The target was a DUF35 domain-containing protein from Erysipelotrichaceae.

Target sequence: MKRYTKNNHPVQKCHATVIGTSEQSYTPVPGYEPSRPLYEIQFETPDGPISFEVSRFAFPLLESGMKGELVWQGPDIISFEPWIQ

Starting nanobody, numbered sequentially along the chain: EVQLVESGGGLVQPGGSLRLSCAASGFIFKLYNMYWVRQAPGKGLEWVSEISHPGDKKKYPQSVRGRFTISRDNAKNTLYLQMNSLRPEDTAVYYCAKGPLPFGNYHPVLGNLVRGQGTLVTVSS

Here is the predicted structure of the unmutated complex.
Amino acid sequence: MKRYTKNNHPVQKCHATVIGTSEQSYTPVPGYEPSRPLYEIQFETPDGPISFEVSRFAFPLLESGMKGELVWQGPDIISFEPWIQ
Amino acid sequence: EVQLVESGGGLVQPGGSLRLSCAASGFIFKLYNMYWVRQAPGKGLEWVSEISHPGDKKKYPQSVRGRFTISRDNAKNTLYLQMNSLRPEDTAVYYCAKGPLPFGNYHPVLGNLVRGQGTLVTVSS
């Protein structure tokens, strides 16, 4: 049985465009407070769209149409640096 | 390309004041928390101040708290450091620095900041 580590996913980089943002909450138990929001950003890349969960601190900084260098590893975004257009 | 150009350093007597400026270009300045760091002769980098991207939260280590004030003008893409009651131990090259956007469990460290060329502050009689 093989053990999985984060090193099984290469670091990938590309030029990408923010094409969607979403904030989702749900209430898993009726009558209780909703879960904390799930913040997600969708990027258009040369290989098609890809989405990542992002922190509540990064989410409000990103808007559709921003272009920049996207860096990620497996399911995890590492960075996105928007360019001045 | 990211450019950070510090200015305002110089020779000043103990107890004096200086105001440092940092002109930023090549990135969307208002999106980023900004930092001042310094390097004293023969020593490593030391964090001096942090300011949040809108400018409403400011942080300082105990060594400078009450004497230094960080500020920013997002309309002019400029970061400032007001340094009062300067001491000889404040002698250093001061750098303006940009961190990455705060994805995931991001915690800024000195090694992942993009710095300018620095401006020398010398505090001596």

All structures and binding outcomes here were predicted by computation rather than measured.

The first candidate changed glycine 104 to histidine in the binder's CDR3 loop, and computed binding went up. Gly104 had only grazed target Ser55, whereas His104 hydrogen-bonded to the backbone of target Ile77. Next door, binder Phe103 gained a backbone-to-backbone hydrogen bond with target Ser55. These bonds, perhaps with the loss of glycine's flexibility, probably steadied the loop. This candidate became the reference, the best design so far and the basis for further replacements.

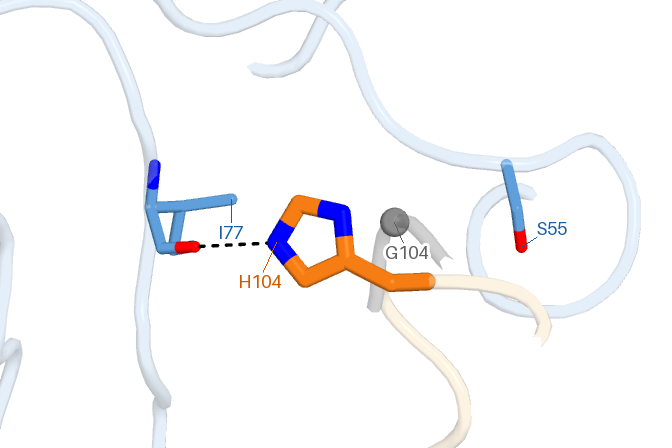
Glycine 104 to histidine near target Ser55 and Ile77, with the old residue gray, the new one orange and target residues blue. Here and below, any dashes link polar atoms that lie close in one sampled model; the description keeps to bonds found in a majority of the models.

Changing proline 102 to phenylalanine and histidine 104 to methionine made the binder far less likely to bind, by the model. Binder Pro102 had rested against target Phe57, Ala58 and Leu61, its backbone hydrogen-bonded to Ser55. The candidate could not be placed reliably, so its contacts were unknown. Losing proline's rigid ring, histidine's hydrogen bond or both could have been responsible.

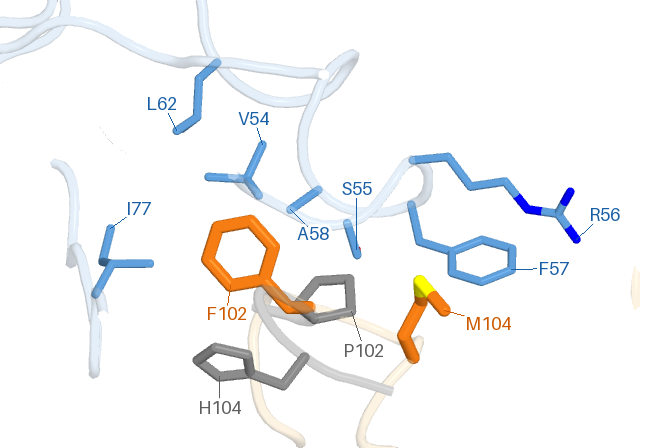
Proline 102 to phenylalanine and histidine 104 to methionine, overlaid on the reference complex near target Ser55, Phe57, Ala58 and Ile77.

With tyrosine 106 to glutamate, also in CDR3, the ranking hardly moved. Neither side chain kept in contact with the target, and the reference retained its tyrosine.

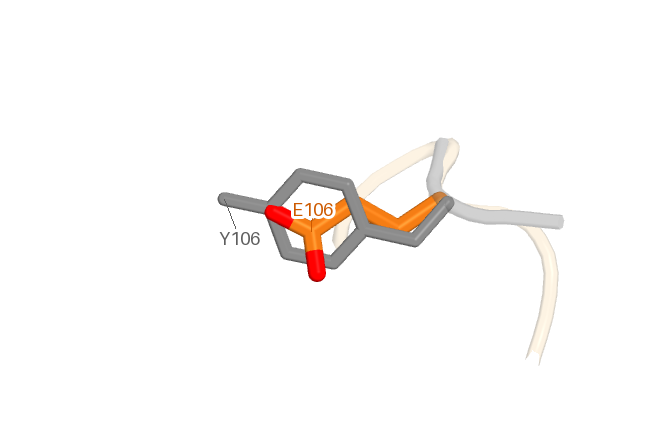
Tyrosine 106 to glutamate, with no target residue close enough to show.

Next came phenylalanine 103 to threonine, and computed binding fell sharply. The binder's ring had nestled among target Val54, Ala58, Leu62, Ile77, Ser79 and Phe80, a largely hydrophobic pocket. Threonine, small and polar, presumably could not fill it, and no dependable complex emerged.

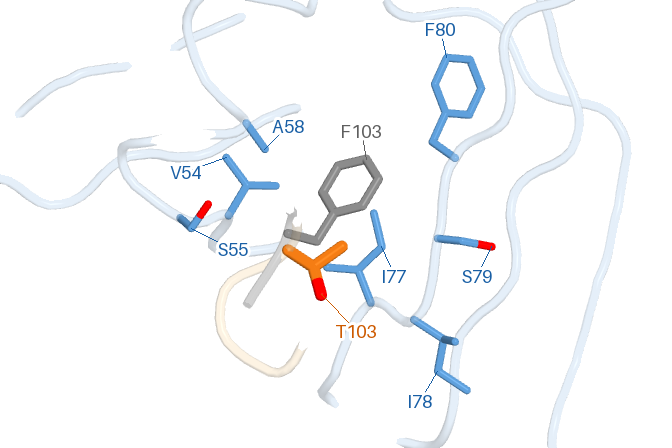
Phenylalanine 103 to threonine among target Val54, Ala58, Ile77, Ser79 and Phe80.

A candidate combining lysine 98 to histidine with proline 102 to phenylalanine ranked far lower. Binder Lys98 had formed a salt bridge with target Glu81, which a shorter, mostly neutral histidine would struggle to keep, although the new arrangement was too uncertain to inspect. Both candidates with Phe102 had now fared badly, casting suspicion on that replacement without isolating it.

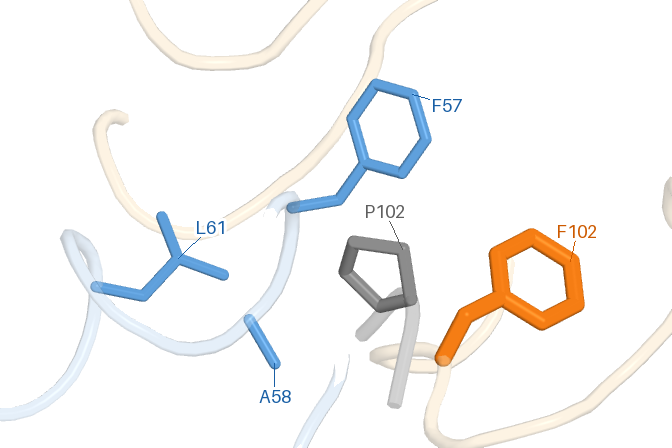
Proline 102 to phenylalanine beside target Phe57, Ala58 and Leu61.

In CDR2, serine 52 to asparagine with aspartate 56 to serine left predicted affinity about the same. Neither position engaged the target consistently before or after, and the pair was not kept.

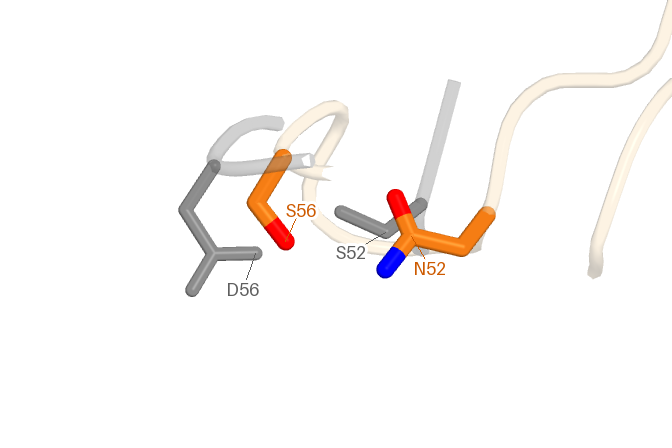
Serine 52 to asparagine and aspartate 56 to serine, with no target residue within drawing range.

In CDR1, isoleucine 28 to methionine made little difference to computed binding. Ile28 had lain against target Pro82 and Ile84, while methionine kept only the Pro82 contact. The site seemed to tolerate another aliphatic side chain, but the reference stayed as it was.

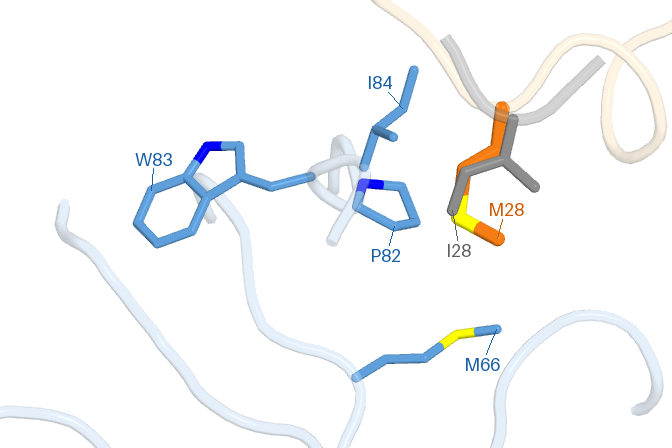
Isoleucine 28 to methionine near target Met66, Pro82, Trp83 and Ile84.

Two CDR3 replacements, leucine 101 to isoleucine and leucine 110 to isoleucine, were together expected to enhance affinity. Binder Leu101 had merely brushed target Leu61, Leu62, Phe80 and Pro82. Ile101 settled against target Ala58 and Pro82, although binder Pro102 lost its packing with target Leu61. Position 110 had no lasting contact either way. Isoleucine branches closer to the backbone, which may have fitted better at 101, but neither change was tested alone. Both entered the reference.

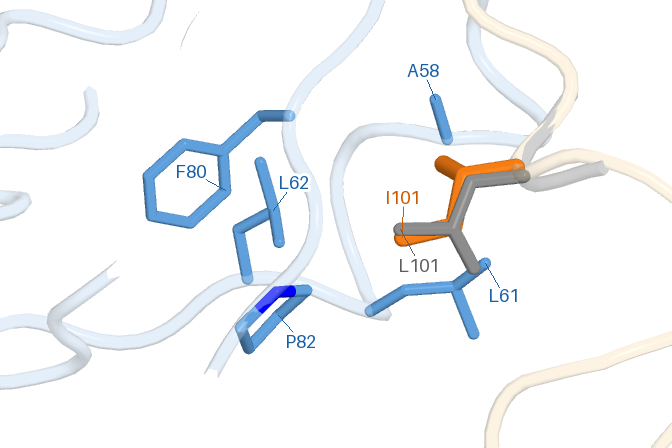
Leucine 101 to isoleucine amid target Ala58, Leu61, Leu62, Phe80 and Pro82.

When CDR1 was changed from leucine 31 to tryptophan, the modelled interface deteriorated severely. Leu31 had lightly touched target Leu61, Met66 and Pro82, and with tryptophan the model found no convincing placement. A light contact need not mean spare room, and the double ring was probably too bulky.

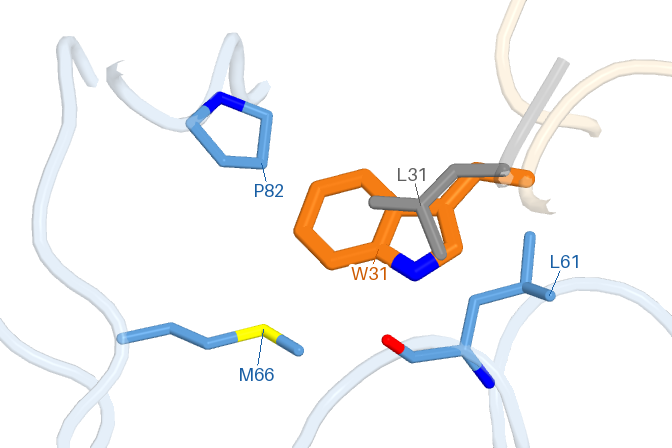
Leucine 31 to tryptophan near target Leu61, Met66 and Pro82.

Tyrosine 32 to isoleucine, paired with asparagine 105 to valine, was expected to reduce affinity greatly. Binder Tyr32 had leaned on target Glu81 and hydrogen-bonded to it, while binder Asn105 had sat against target Phe57. Isoleucine's side chain could not supply that bond, but with two changes and no trustworthy structure, the cause remained open.

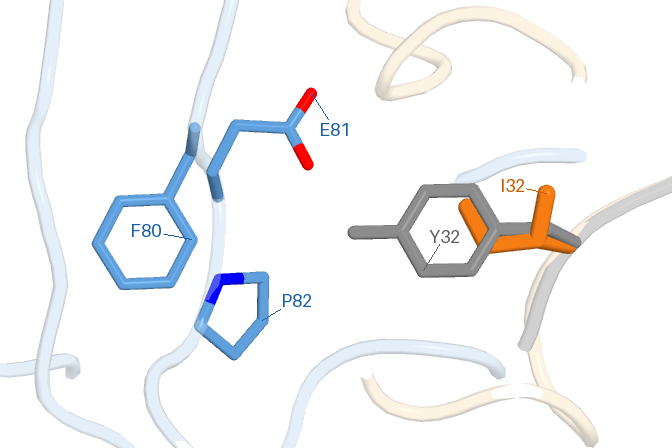
Tyrosine 32 to isoleucine, overlaid on the reference complex beside target Phe80, Glu81 and Pro82.

The candidate carrying isoleucine 28 to tyrosine ranked lower. Like isoleucine in the current reference, tyrosine contacted target Pro82, Trp83 and Ile84, and it added a hydrogen bond to the Trp83 backbone. The contacts did not explain the decline, a reminder that an extra bond guarantees nothing.

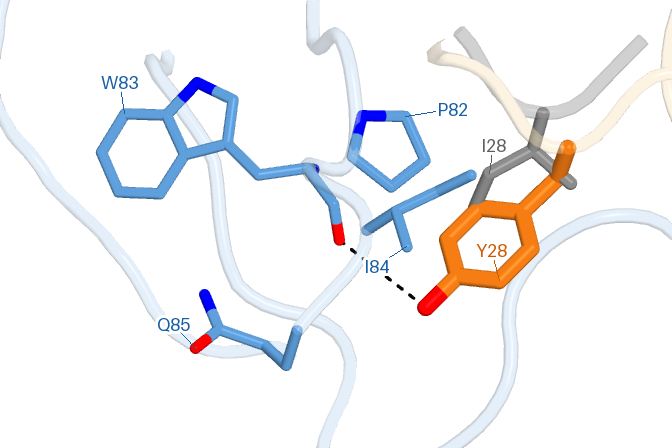
Isoleucine 28 to tyrosine alongside target Pro82, Trp83, Ile84 and Gln85.

Back in CDR3, isoleucine 101 to phenylalanine sent computed binding far down. Packing against target Ala58 and Pro82 gave way to an ill-defined complex. Since both leucine and isoleucine had been accommodated, the larger, rigid ring probably did not fit.

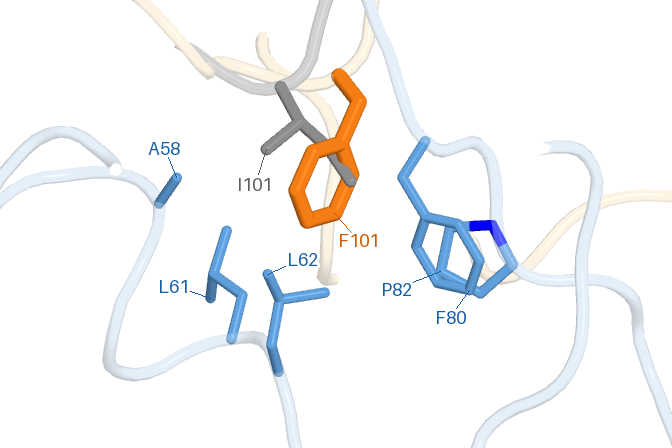
Isoleucine 101 to phenylalanine amid target Ala58, Leu61, Leu62, Phe80 and Pro82.

Tyrosine 32 to leucine left the nanobody much less likely to bind, by the model. No reliable arrangement was found, and this time only one residue had changed. Hydrophobic bulk apparently could not substitute for tyrosine's ring and hydroxyl against target Glu81, which might also have explained the earlier result with isoleucine.

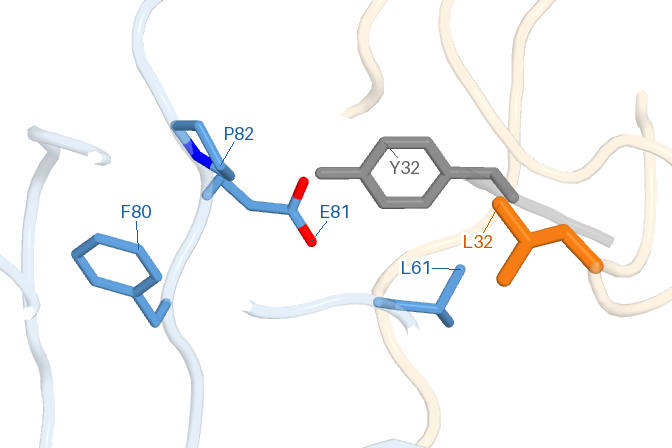
Tyrosine 32 to leucine near target Leu61, Phe80, Glu81 and Pro82.

With phenylalanine 27 to arginine in CDR1, the candidate ranked far below the reference. Phe27 had only skimmed target Ile84, so direct contacts hardly explained why the binder could no longer be positioned with confidence. The ring may have supported the loop's own shape in a way that charged arginine could not.

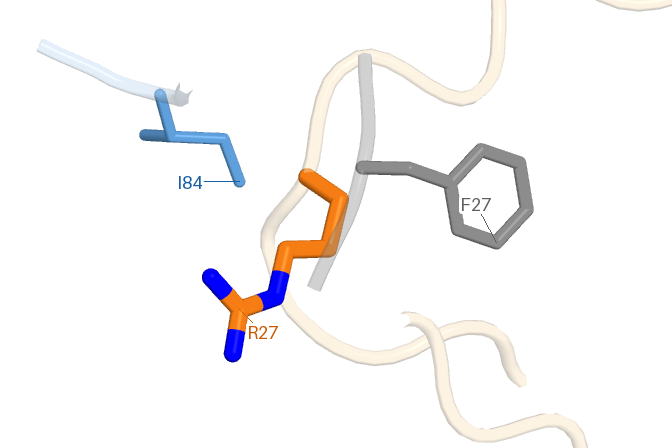
Phenylalanine 27 to arginine, overlaid on the reference complex near target Ile84.

Asparagine 105 to glycine and asparagine 112 to aspartate came together in CDR3, and the modelled interface improved. Where Asn105 had pressed against target Phe57, glycine made only glancing contact with it and Ser55. Position 112 had no stable contact before or after, but binder Ile101 gained packing against target Leu61. Glycine may have let the loop settle differently, though the added charge could also have mattered. Both replacements were carried forward.

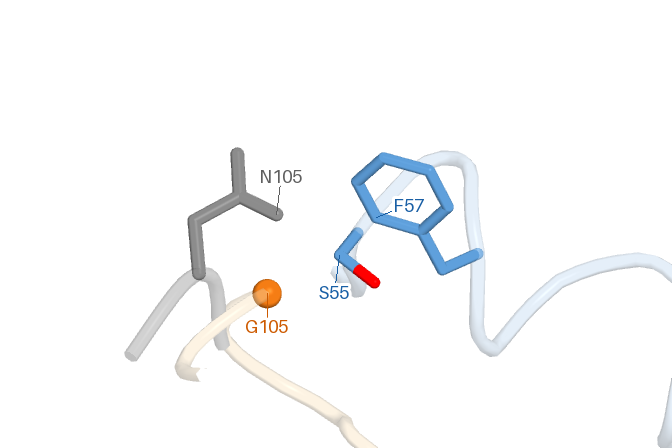
Asparagine 105 to glycine beside target Ser55 and Phe57.

Tyrosine 106 to glutamate was then tried on this reference, and it ranked higher. Again neither residue held a contact with the target, so the contacts offered no explanation. The same replacement had been neutral earlier, suggesting that its effect depended on the intervening CDR3 changes. Glu106 joined the reference.

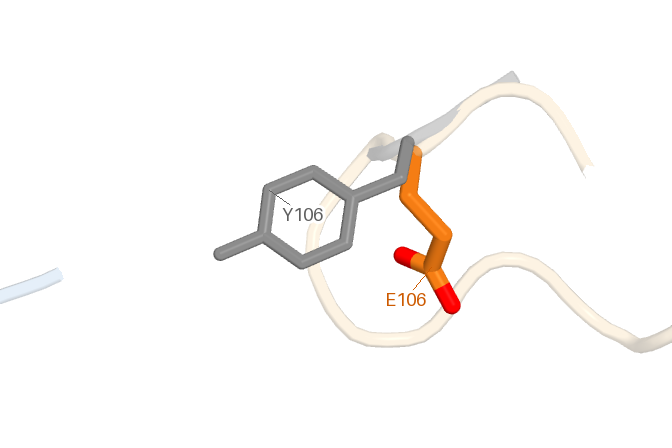
Tyrosine 106 to glutamate, with no target residue near enough to appear.

After glycine 26 to asparagine in CDR1, computed binding stayed roughly level. Both residues just brushed target Ile84, consistent with a peripheral position, and glycine remained.

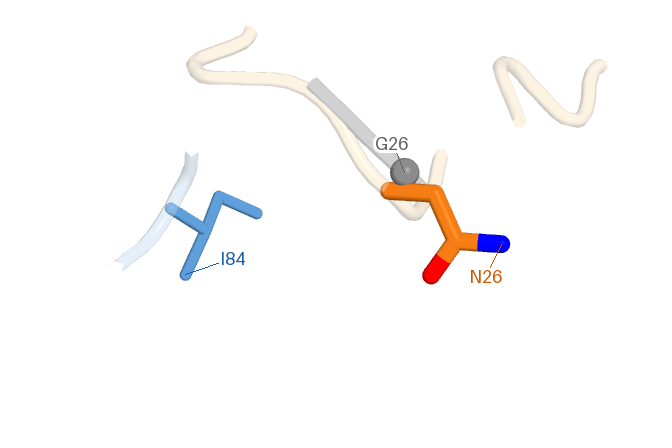
Glycine 26 to asparagine near target Ile84.

Histidine 53 to leucine in CDR2 was expected to reduce affinity. His53 had rested on target Leu61, a contact that leucine failed to maintain. The flat ring's shape seemed to matter more than added hydrophobicity.

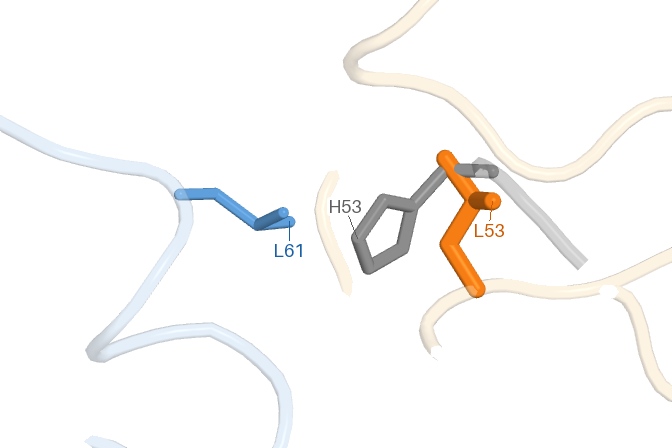
Histidine 53 to leucine beside target Leu61.

With phenylalanine 103 to leucine, computed binding went down. Binder Leu103 preserved the backbone bond to target Ser55 and the packing with Ile77 and Ser79, but lost target Val54, Ala58, Leu62 and Phe80. Binder Ile101 also lost its packing with target Leu61. Leucine cost less than threonine had on an earlier reference, as might be expected of a hydrophobic residue that partly filled the pocket. Phenylalanine stayed.

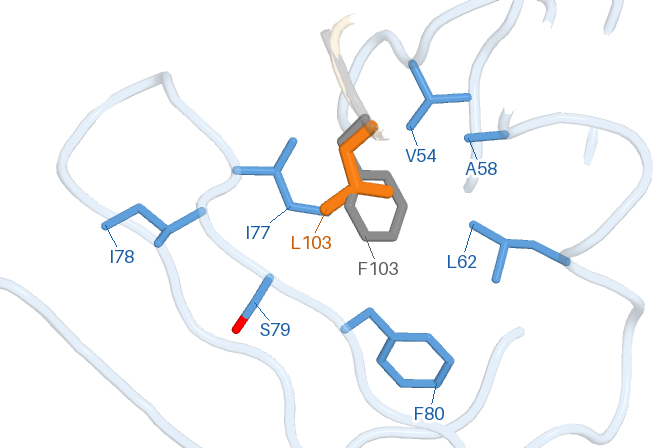
Phenylalanine 103 to leucine among target Val54, Ala58, Leu62, Ile77, Ser79 and Phe80.

The best design overall therefore carried leucine 101 to isoleucine, glycine 104 to histidine, asparagine 105 to glycine, tyrosine 106 to glutamate, leucine 110 to isoleucine and asparagine 112 to aspartate. It ranked far above the starting nanobody, and its interface was predicted with confidence.

Final sequence: EVQLVESGGGLVQPGGSLRLSCAASGFIFKLYNMYWVRQAPGKGLEWVSEISHPGDKKKYPQSVRGRFTISRDNAKNTLYLQMNSLRPEDTAVYYCAKGPIPFHGEHPVIGDLVRGQGTLVTVSS

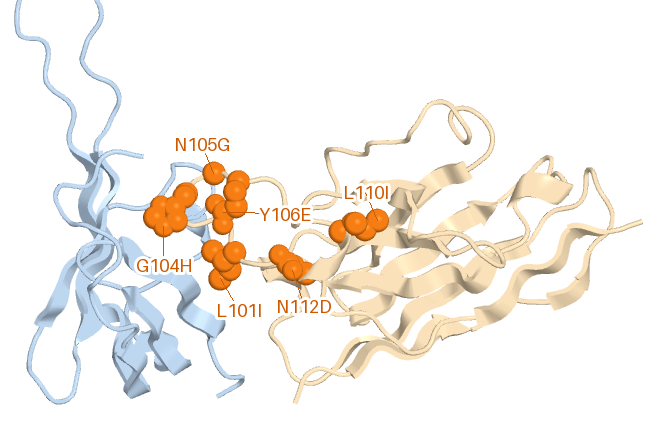
The whole final complex, with the target pale blue, the binder pale orange and side chains that differ from the start as orange spheres.

For this target, the predictions favored a CDR3 built around Phe103, its aromatic ring filling the hydrophobic pocket around target Val54, Ala58, Leu62, Ile77 and Phe80. Beside it, they favored a branched aliphatic Ile101 against target Ala58 and Leu61, Pro102 against target Phe57, backbone hydrogen bonds to target Ser55, and His104 bonding to the backbone of target Ile77. The target's Glu81 was best met by the binder's positive Lys98 and hydrogen-bonding Tyr32. Around this core, binder His53 covered target Leu61, while the aliphatic Leu31 and Ile28 met target Met66 and the stretch from Pro82 to Ile84, respectively. Glycine at binder position 105 and acidic residues at 106 and 112 were favored in combination, for less clear reasons.

The predictions argued against shrinking binder Phe103, putting bulky aromatics at 28, 31 or 101, exchanging Tyr32 or His53 for aliphatic residues, and placing arginine at 27. On the weaker evidence of paired replacements, they also favored leaving the binder's Lys98 and Pro102 alone.